# A nanobody against the MGS-like domain of carbamoyl phosphate synthase

The surface covered by this nanobody was made of two helical stretches and their adjoining loops, on the MGS-like domain of the carbamoyl phosphate synthase large chain from Enterococcus faecalis. Every structure and binding outcome here was computed, and none was measured.

Target sequence: LHLPSYGAVLFTIADETKEEALEIAKRFSAIGYSLVATEGTADFLAKHQLPVKKVTKISNPEGETVLDVIRNGNAQVVISTMDKNRSSANQDGFSIRREAVEHGIPLFTSLDTANAILKVLESRAFTTEAI

Starting nanobody: DVQLVESGGGSVQAGGSLRLSCAASGRTVSSLDVAWFRQAPGKEREFVVAIYRSLDVTSYADSVKGRFTISVDNAKDTVYLQMNSLKPEDTAVYYCAAIPAGVRYVGRIVYWGLGTQVTVSS

In silico complex, binder last:
């Protein structure tokens, strides 16, 4: 697993885990990552004053979709959680995960593993000696 | 140019407490993201805790969470690391490091202190 040093993190977070994901998103932003998120997640993060790029549902013709971000190489990490009740609202989540795997983009499906990766990246933010 | 000076290290028995200080000069501490790292003999330097000022977020390594607390005194331009319930595994040289707050990764300079020794005996 290759961990990028900077870039964009794509968040698609189920409602039940959004509060936990907020701390993680803040830390990614603080160490220099751009945040990209699907509609509900983006609205949640923006409400908490995070700079986030909103991308639209897979079938939205009016702009850059979440799959375009992945296909164009504009997400270096994907963090995706799903509603444990497996509601129909999770359908975009399955497609996003499949696309990330197909493009070899690091995919984290739990916030525990996302937190573990973030700690590695936080250490890198202070230990790189090249200027 | 930022200078960082650590102090407060020493020897303590397991279960004890120490408070480390990192005094910053050259910039106000409110404009810095600050972290503590530690390095035990023969081991790689490891992340302990960081405070990120632009978003007011703190991140602790799992090995110290619940035992260590970072805090800031803006008036004294000093960052503190309160270390409680110390274990022999915490024995290391502790370093503070700083970067300008809110600056994206590219092209930034990382400032390091010279370190302070913490020794925890069983």
């Amino acid at each position: 697993l290759h961990l990028p040093s900077y870039g964009a993190v794509l968040f698609t977070i189920a409602d039940e885990t959004k509060e936990e994901a907020l701390e993680i998103a803040k830390r990614f932003s603080a160490i220099g990552y751009s945040l990209v998120a699907t509609e509900g997640t983006a609205d949640f993060l923006a409400k908490h004053q995070l700079p986030v790029k909103k991308v639209t549902k897979i079938s939205n013709p009016e702009g850059e979709t979440v799959l375009d971000v992945i296909r164009n190489g504009n997400a270096q990490v994907v963090i995706s959680t799903m509603d444990k009740n497996r509601s129909s609202a999770n359908q975009d989540g399955f497609s996003i995960r499949r696309e990330a795997v197909e493009h070899g983009i690091p995919l984290f499906t739990s916030l525990d593993t996302a937190n573990a990766i973030l700690k590695v990246l936080e250490s890198r933010a202070f230990t790189t000696e090249a200027i | 140019d930022v200078q960082l000076v650590e102090s407060g290290g020493g020897s303590v028995q397991a279960g004890g407490s120490l408070r480390l200080s990192c005094a910053a000069s050259g910039r106000t501490v409110s404009s810095l993201d600050v972290a503590w790292f530690r390095q035990a003999p023969g081991k790689e330097r490891e992340f302990v805790v960081a405070i990120y000022r632009s978003l007011d977020v703190t991140s602790y390594a799992d090995s110290v969470k619940g035992r260590f607390t970072i805090s800031v005194d803006n008036a004294k331009d000093t960052v503190y690391l309160q270390m409680n319930s110390l274990k022999p595994e915490d024995t290391a040289v502790y370093y503070c490091a700083a970067i300008p707050a809110g600056v994206r990764y590219v092209g930034r300079i990382v400032y390091w202190g010279l370190g302070t020794q913490v020794t925890v005996s069983s």

Numbering runs sequentially along each chain, without an antibody scheme. At the start, the target's F126 lay among the binder's A35, F37, A50, Y52, I99 and V110, while CDR2 covered the target helix from K26 to I31. A script chose the swaps, and each variant was built on and compared with the best design so far, called the reference.

## The side chains around the target's F126

As for Y52→G + I99→L + R108→E + V110→I, the binder ended up binding worse in the prediction. Y52 in CDR2 had rested against the target's A30, I31, E122 and F126. In CDR3, I99 and V110 had also met F126, and R108 had hydrogen-bonded to the backbone of the target's A125. The variant could not be placed reliably. Glycine probably left a cavity, though no single swap could be blamed.

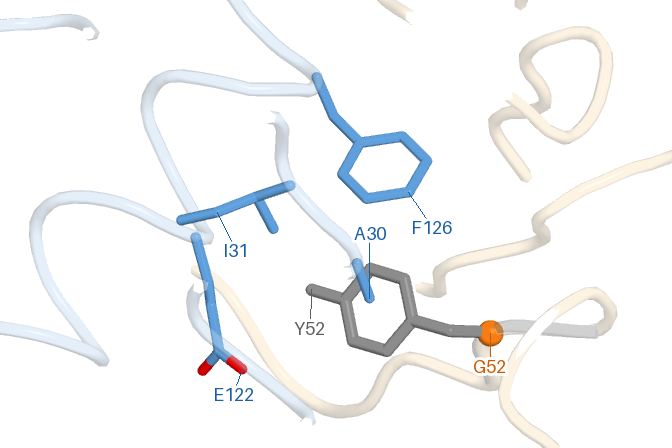
Y52→G laid onto the reference pose near the target's A30, I31, E122 and F126, with the old side chain gray, the new one orange and target residues blue. Dashes in these pictures mark polar contacts in a single prediction; the text goes by what most predictions agree on, which may be fewer bonds.

I109→W left the binder's predicted hold looser than that of the reference. This CDR3 isoleucine had made no consistent contact with the target, and the variant had no dependable pose, so contacts did not explain the loss. The bulky indole may have disturbed the loop.

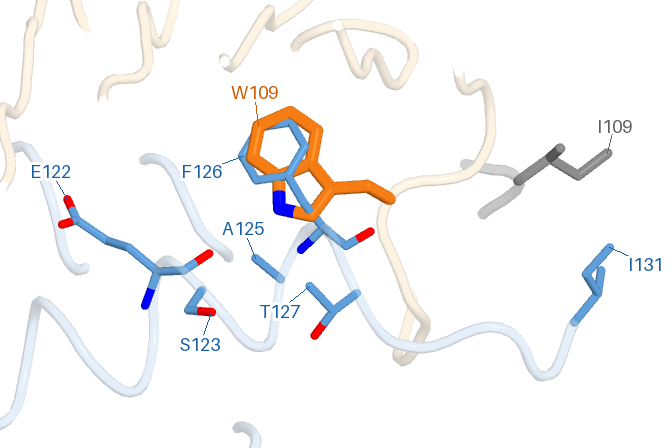
I109→W superimposed on the reference pose, with the target's E122, A125, F126 and I131.

With A35→E + I99→W + G107→E + R108→H, the binder was predicted to bind more loosely. A35 in CDR1 and I99 had both touched the target's F126, R108 had reached the backbone beside it, and the binder's G107 had lacked a regular partner. No trustworthy complex emerged. A carboxylate and a much larger ring would plausibly fit poorly around a phenylalanine, but neither was tested alone.

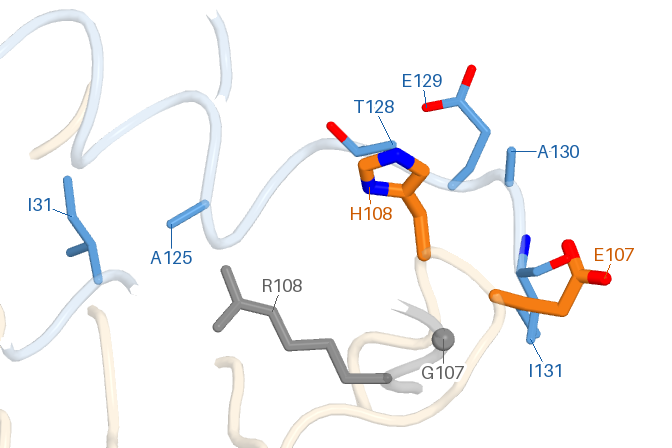
R108→H + G107→E laid onto the reference pose beside the target's I31, A125, T128 and E129.

As for V110→L, the binder came out with weaker computed binding. The CDR3 valine had sat against the target's F126, whereas the leucine variant found no convincing position. Since both residues are hydrophobic, the likely issue was shape, with leucine reaching farther and branching differently.

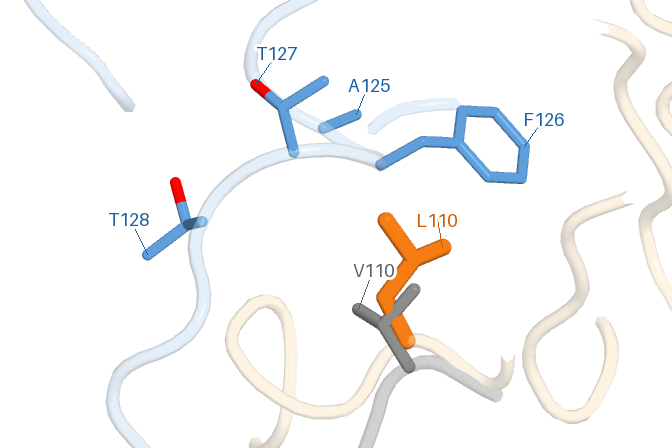
V110→L overlaid on the reference pose, alongside the target's A125, F126, T127 and T128.

Y52→D + S59→N + R108→F + I109→T loosened the modelled hold. S59 in CDR2 had hydrogen-bonded to the target's R27 and E122, and it was replaced along with the binder's Y52 ring and R108 donor group. The pose was too uncertain to show new contacts, and any of the swaps could have contributed. The starting design remained the reference.

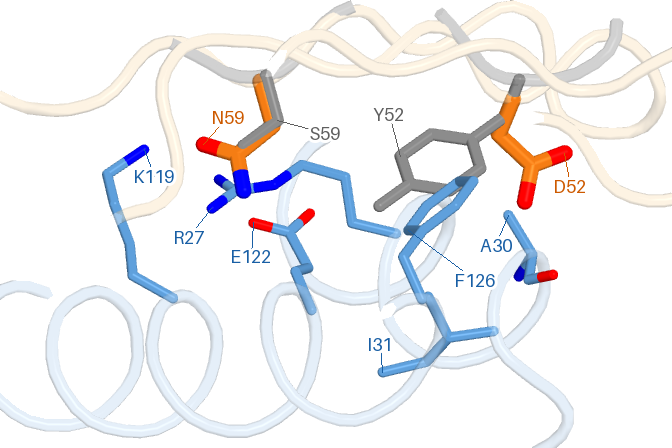
S59→N + Y52→D laid onto the reference pose, facing the target's R27, A30, E122 and F126.

## The CDR2 and CDR3 edges

Once L55→Y was made, the binder was predicted to bind more tightly, and this variant became the reference. The CDR2 leucine had touched the target's K26, S29, A30 and L50. The tyrosine kept only L50, and the binder's S59 stopped leaning on the target's R27. These contacts did not explain the gain, although a partly polar ring may have suited this edge better than leucine.

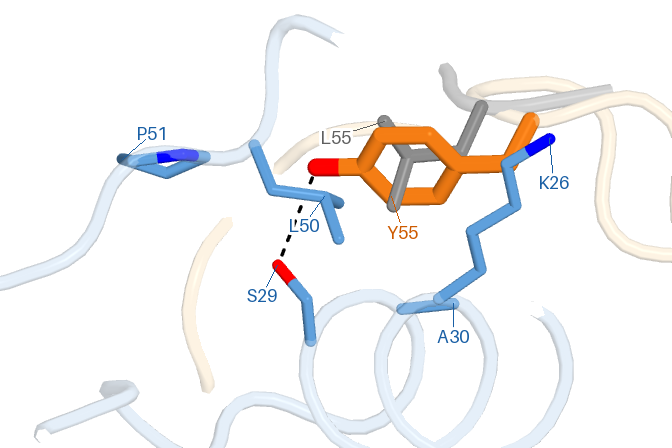
L55→Y beside the target's K26, S29, A30, L50 and P51.

As for Y105→H, the binder ended up with about the same predicted binding, and the swap was not kept. The CDR3 tyrosine had lain against the target's S5. Histidine found no lasting partner, while the binder's V106 picked up the target's Y6, suggesting an even trade of peripheral contacts.

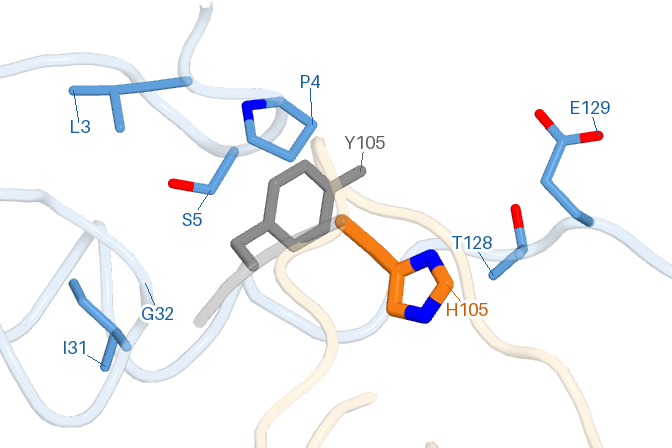
Y105→H with the target's L3, P4, S5 and G32.

V34→M + V57→E + Y105→L + R108→S left the computed hold far looser. The binder's V57 had rested on the target's R27, and Y105 on its S5, while V34 and R108 had only grazed the target's F126 and T128, respectively. Glutamate near an arginine might have looked attractive, but the variant gave no reliable pose in which to see a salt bridge or separate the swaps.

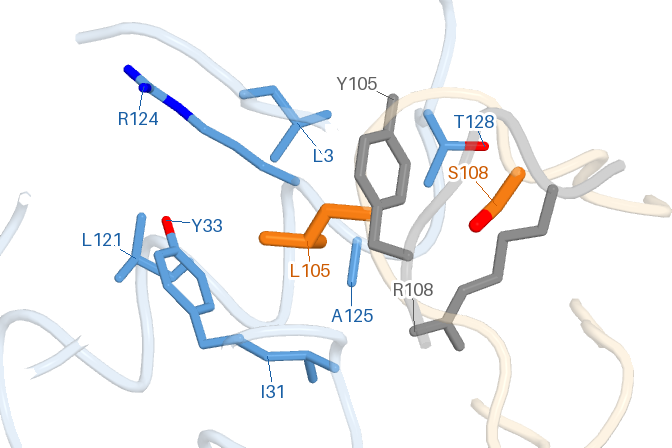
Y105→L + R108→S overlaid on the reference pose, near the target's L3, Y33, A125 and T128.

## Between the target's helices

With Y52→V + Y105→I + R108→M + V110→H, the binder was expected to bind far more loosely. Its Y52 had spanned both target helices, and its V110 had flanked the target's F126. The new complex was too uncertain to read. Valine was probably too short to span that gap, and histidine may have been an awkward, more polar neighbor for the phenyl ring.

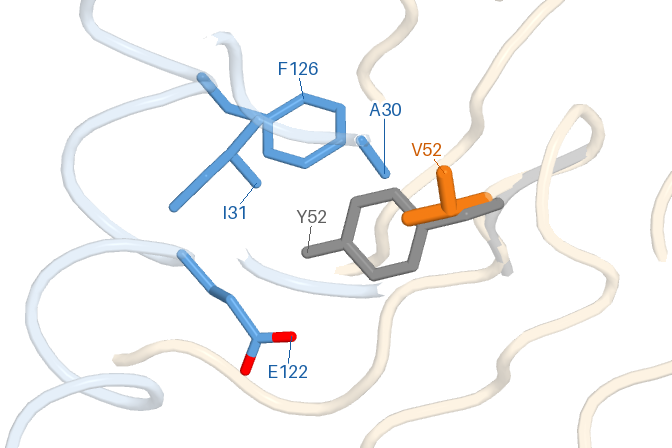
Y52→V laid onto the reference pose among the target's A30, I31, E122 and F126.

As for Y52→H + S59→I, predicted binding ended up far worse. Both CDR2 residues had contacted the target's E122, the serine through a hydrogen bond, and the variant could not be positioned with confidence. An isoleucine side chain cannot make that bond, and histidine offers less surface than tyrosine, so either swap could have been responsible.

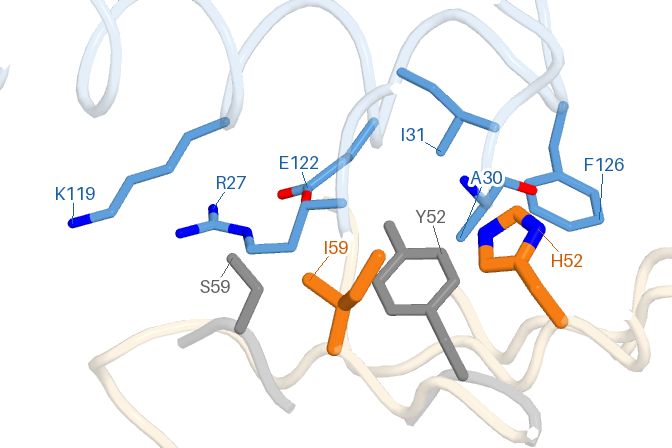
Y52→H + S59→I with the target's R27, A30, E122 and F126.

## The target's Y6 and the turn around G32

D33→N + V106→P tightened the predicted hold, and both swaps were carried forward. In CDR1, N33 merely brushed the target's A30 and F126, as the aspartate had. In CDR3, P106 settled against the target's Y6, where valine had made no persistent contact. Proline may have stiffened the loop, or removing a charge near nonpolar residues may have helped; the pair did not distinguish these possibilities.

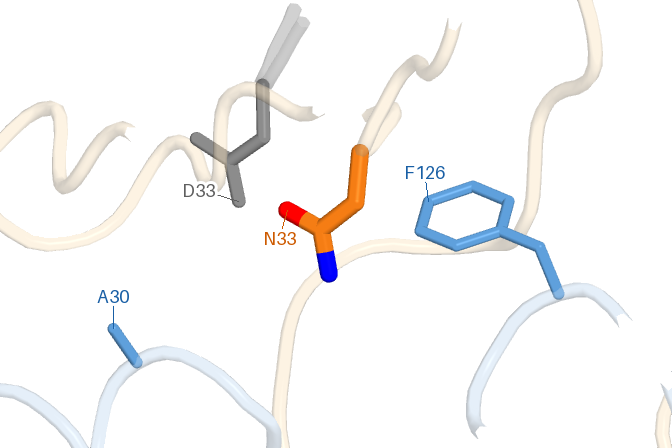
D33→N next to the target's A30 and F126.

Once S54→T + Y55→E + R104→K + Y105→I was introduced, the modelled binder bound more tightly and became the reference. By then, Y55 had been touching the target's K26 and L50 and bonding to its Q49 backbone. E55 instead lay along the target's K26, S29 and A30, hydrogen-bonding to S29 and the A30 backbone.

In CDR3, R104 had spread over the target's S5, Y6, I31, G32 and A125. K104 kept G32 and bonded to S29 and the backbones of the target's S29 and Y33. The binder's T54 lost serine's contact with the target's A30, and I105 had no stable partner, while F37 gained the target's S123 and V57 its K26. Polar groups gathering at the helix end, where backbone groups are exposed, plausibly helped, though no swap was isolated.

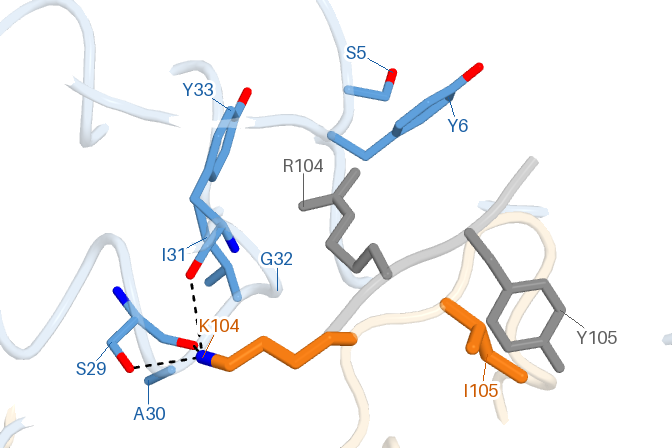
R104→K + Y105→I with the target's S5, Y6, S29, G32 and Y33.

## CDR2 against the target's R27 and E122

As for Y52→T, the binder ended up with far worse predicted binding. The tyrosine had contacted the target's R27, A30, I31, E122 and F126 and hydrogen-bonded to E122. With threonine, no credible pose remained. This lone swap suggested that a hydroxyl was insufficient without the reach and surface of the ring.

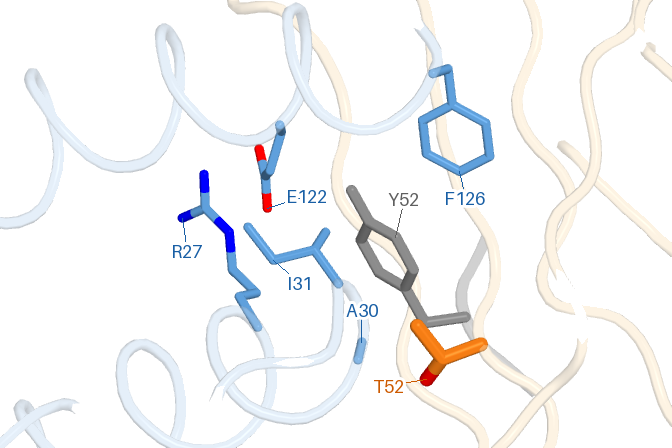
Y52→T amid the target's R27, A30, I31, E122 and F126.

V57→Q + S59→R + A97→V + R108→S left the computed hold far looser, and the pose shifted. R59 formed a salt bridge with the target's E122, but brought positive charge close to its R27, whereas serine had hydrogen-bonded to both. Q57 bonded to the target's K26 backbone but lost R27, V97 still met the target's F126, and S108 lost arginine's bond to the target's I31 backbone. The binder's F47 also came away from E122, and its Y52 from R27. Charge repulsion was a plausible contributor among several.

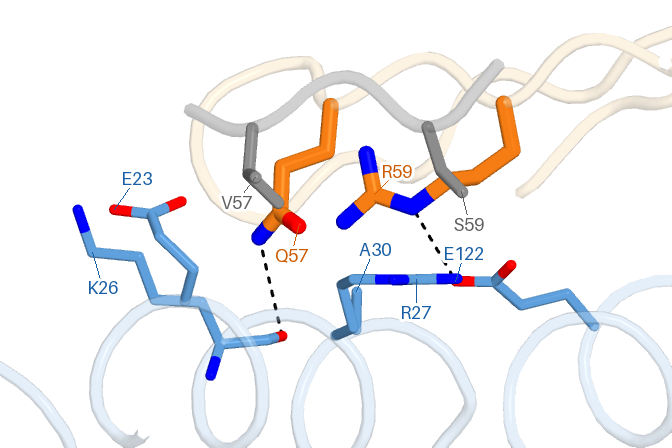
S59→R + V57→Q facing the target's E23, K26, R27 and E122.

With E55→V + S59→K + P106→F + R108→N, the binder was predicted to bind far more loosely. Valine could not reproduce E55's hydrogen bonds, lysine risked repelling the target's R27, and the residues that had met the target's Y6 and I31 backbone were replaced. Without a dependable pose, these explanations remained inferences.

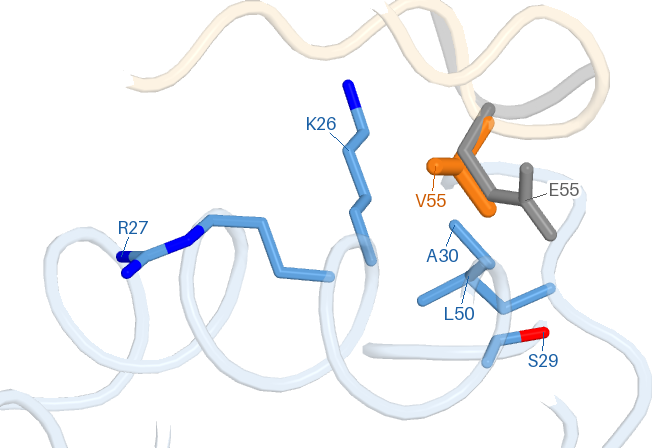
E55→V laid onto the reference pose, near the target's K26, S29, A30 and L50.

## The interface as a whole

The best design differed from the start by D33→N + S54→T + L55→E + R104→K + Y105→I + V106→P. It was predicted to bind far better, with a confidently modelled interface.

Final nanobody: DVQLVESGGGSVQAGGSLRLSCAASGRTVSSLNVAWFRQAPGKEREFVVAIYRTEDVTSYADSVKGRFTISVDNAKDTVYLQMNSLKPEDTAVYYCAAIPAGVKIPGRIVYWGLGTQVTVSS

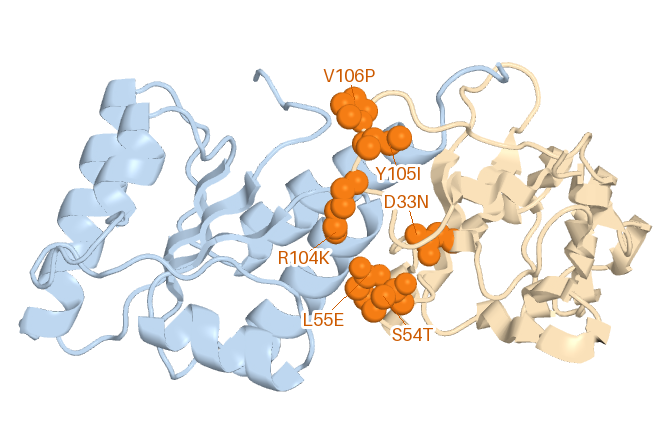
The whole final complex, with the target pale blue, the binder pale orange and side chains that differ from the start as orange spheres.

The predictions favored a close-fitting, largely nonpolar pocket for the target's F126, lined by the binder's A35, F37, A50, A97, I99 and V110, with tyrosine at 52 bridging the helices. They favored keeping a small hydrogen-bonding serine at binder position 59, between the target's R27 and E122, although it was never changed alone. At the rim, the preferred combination had E55 and K104 bonding to the helix end, P106 against the target's Y6, and R108 reaching the target backbone, while binder position 105 was more permissive. They argued against shrinking Y52, putting leucine at 110 or tryptophan at 109, and, less certainly, placing positive charge beside the target's R27.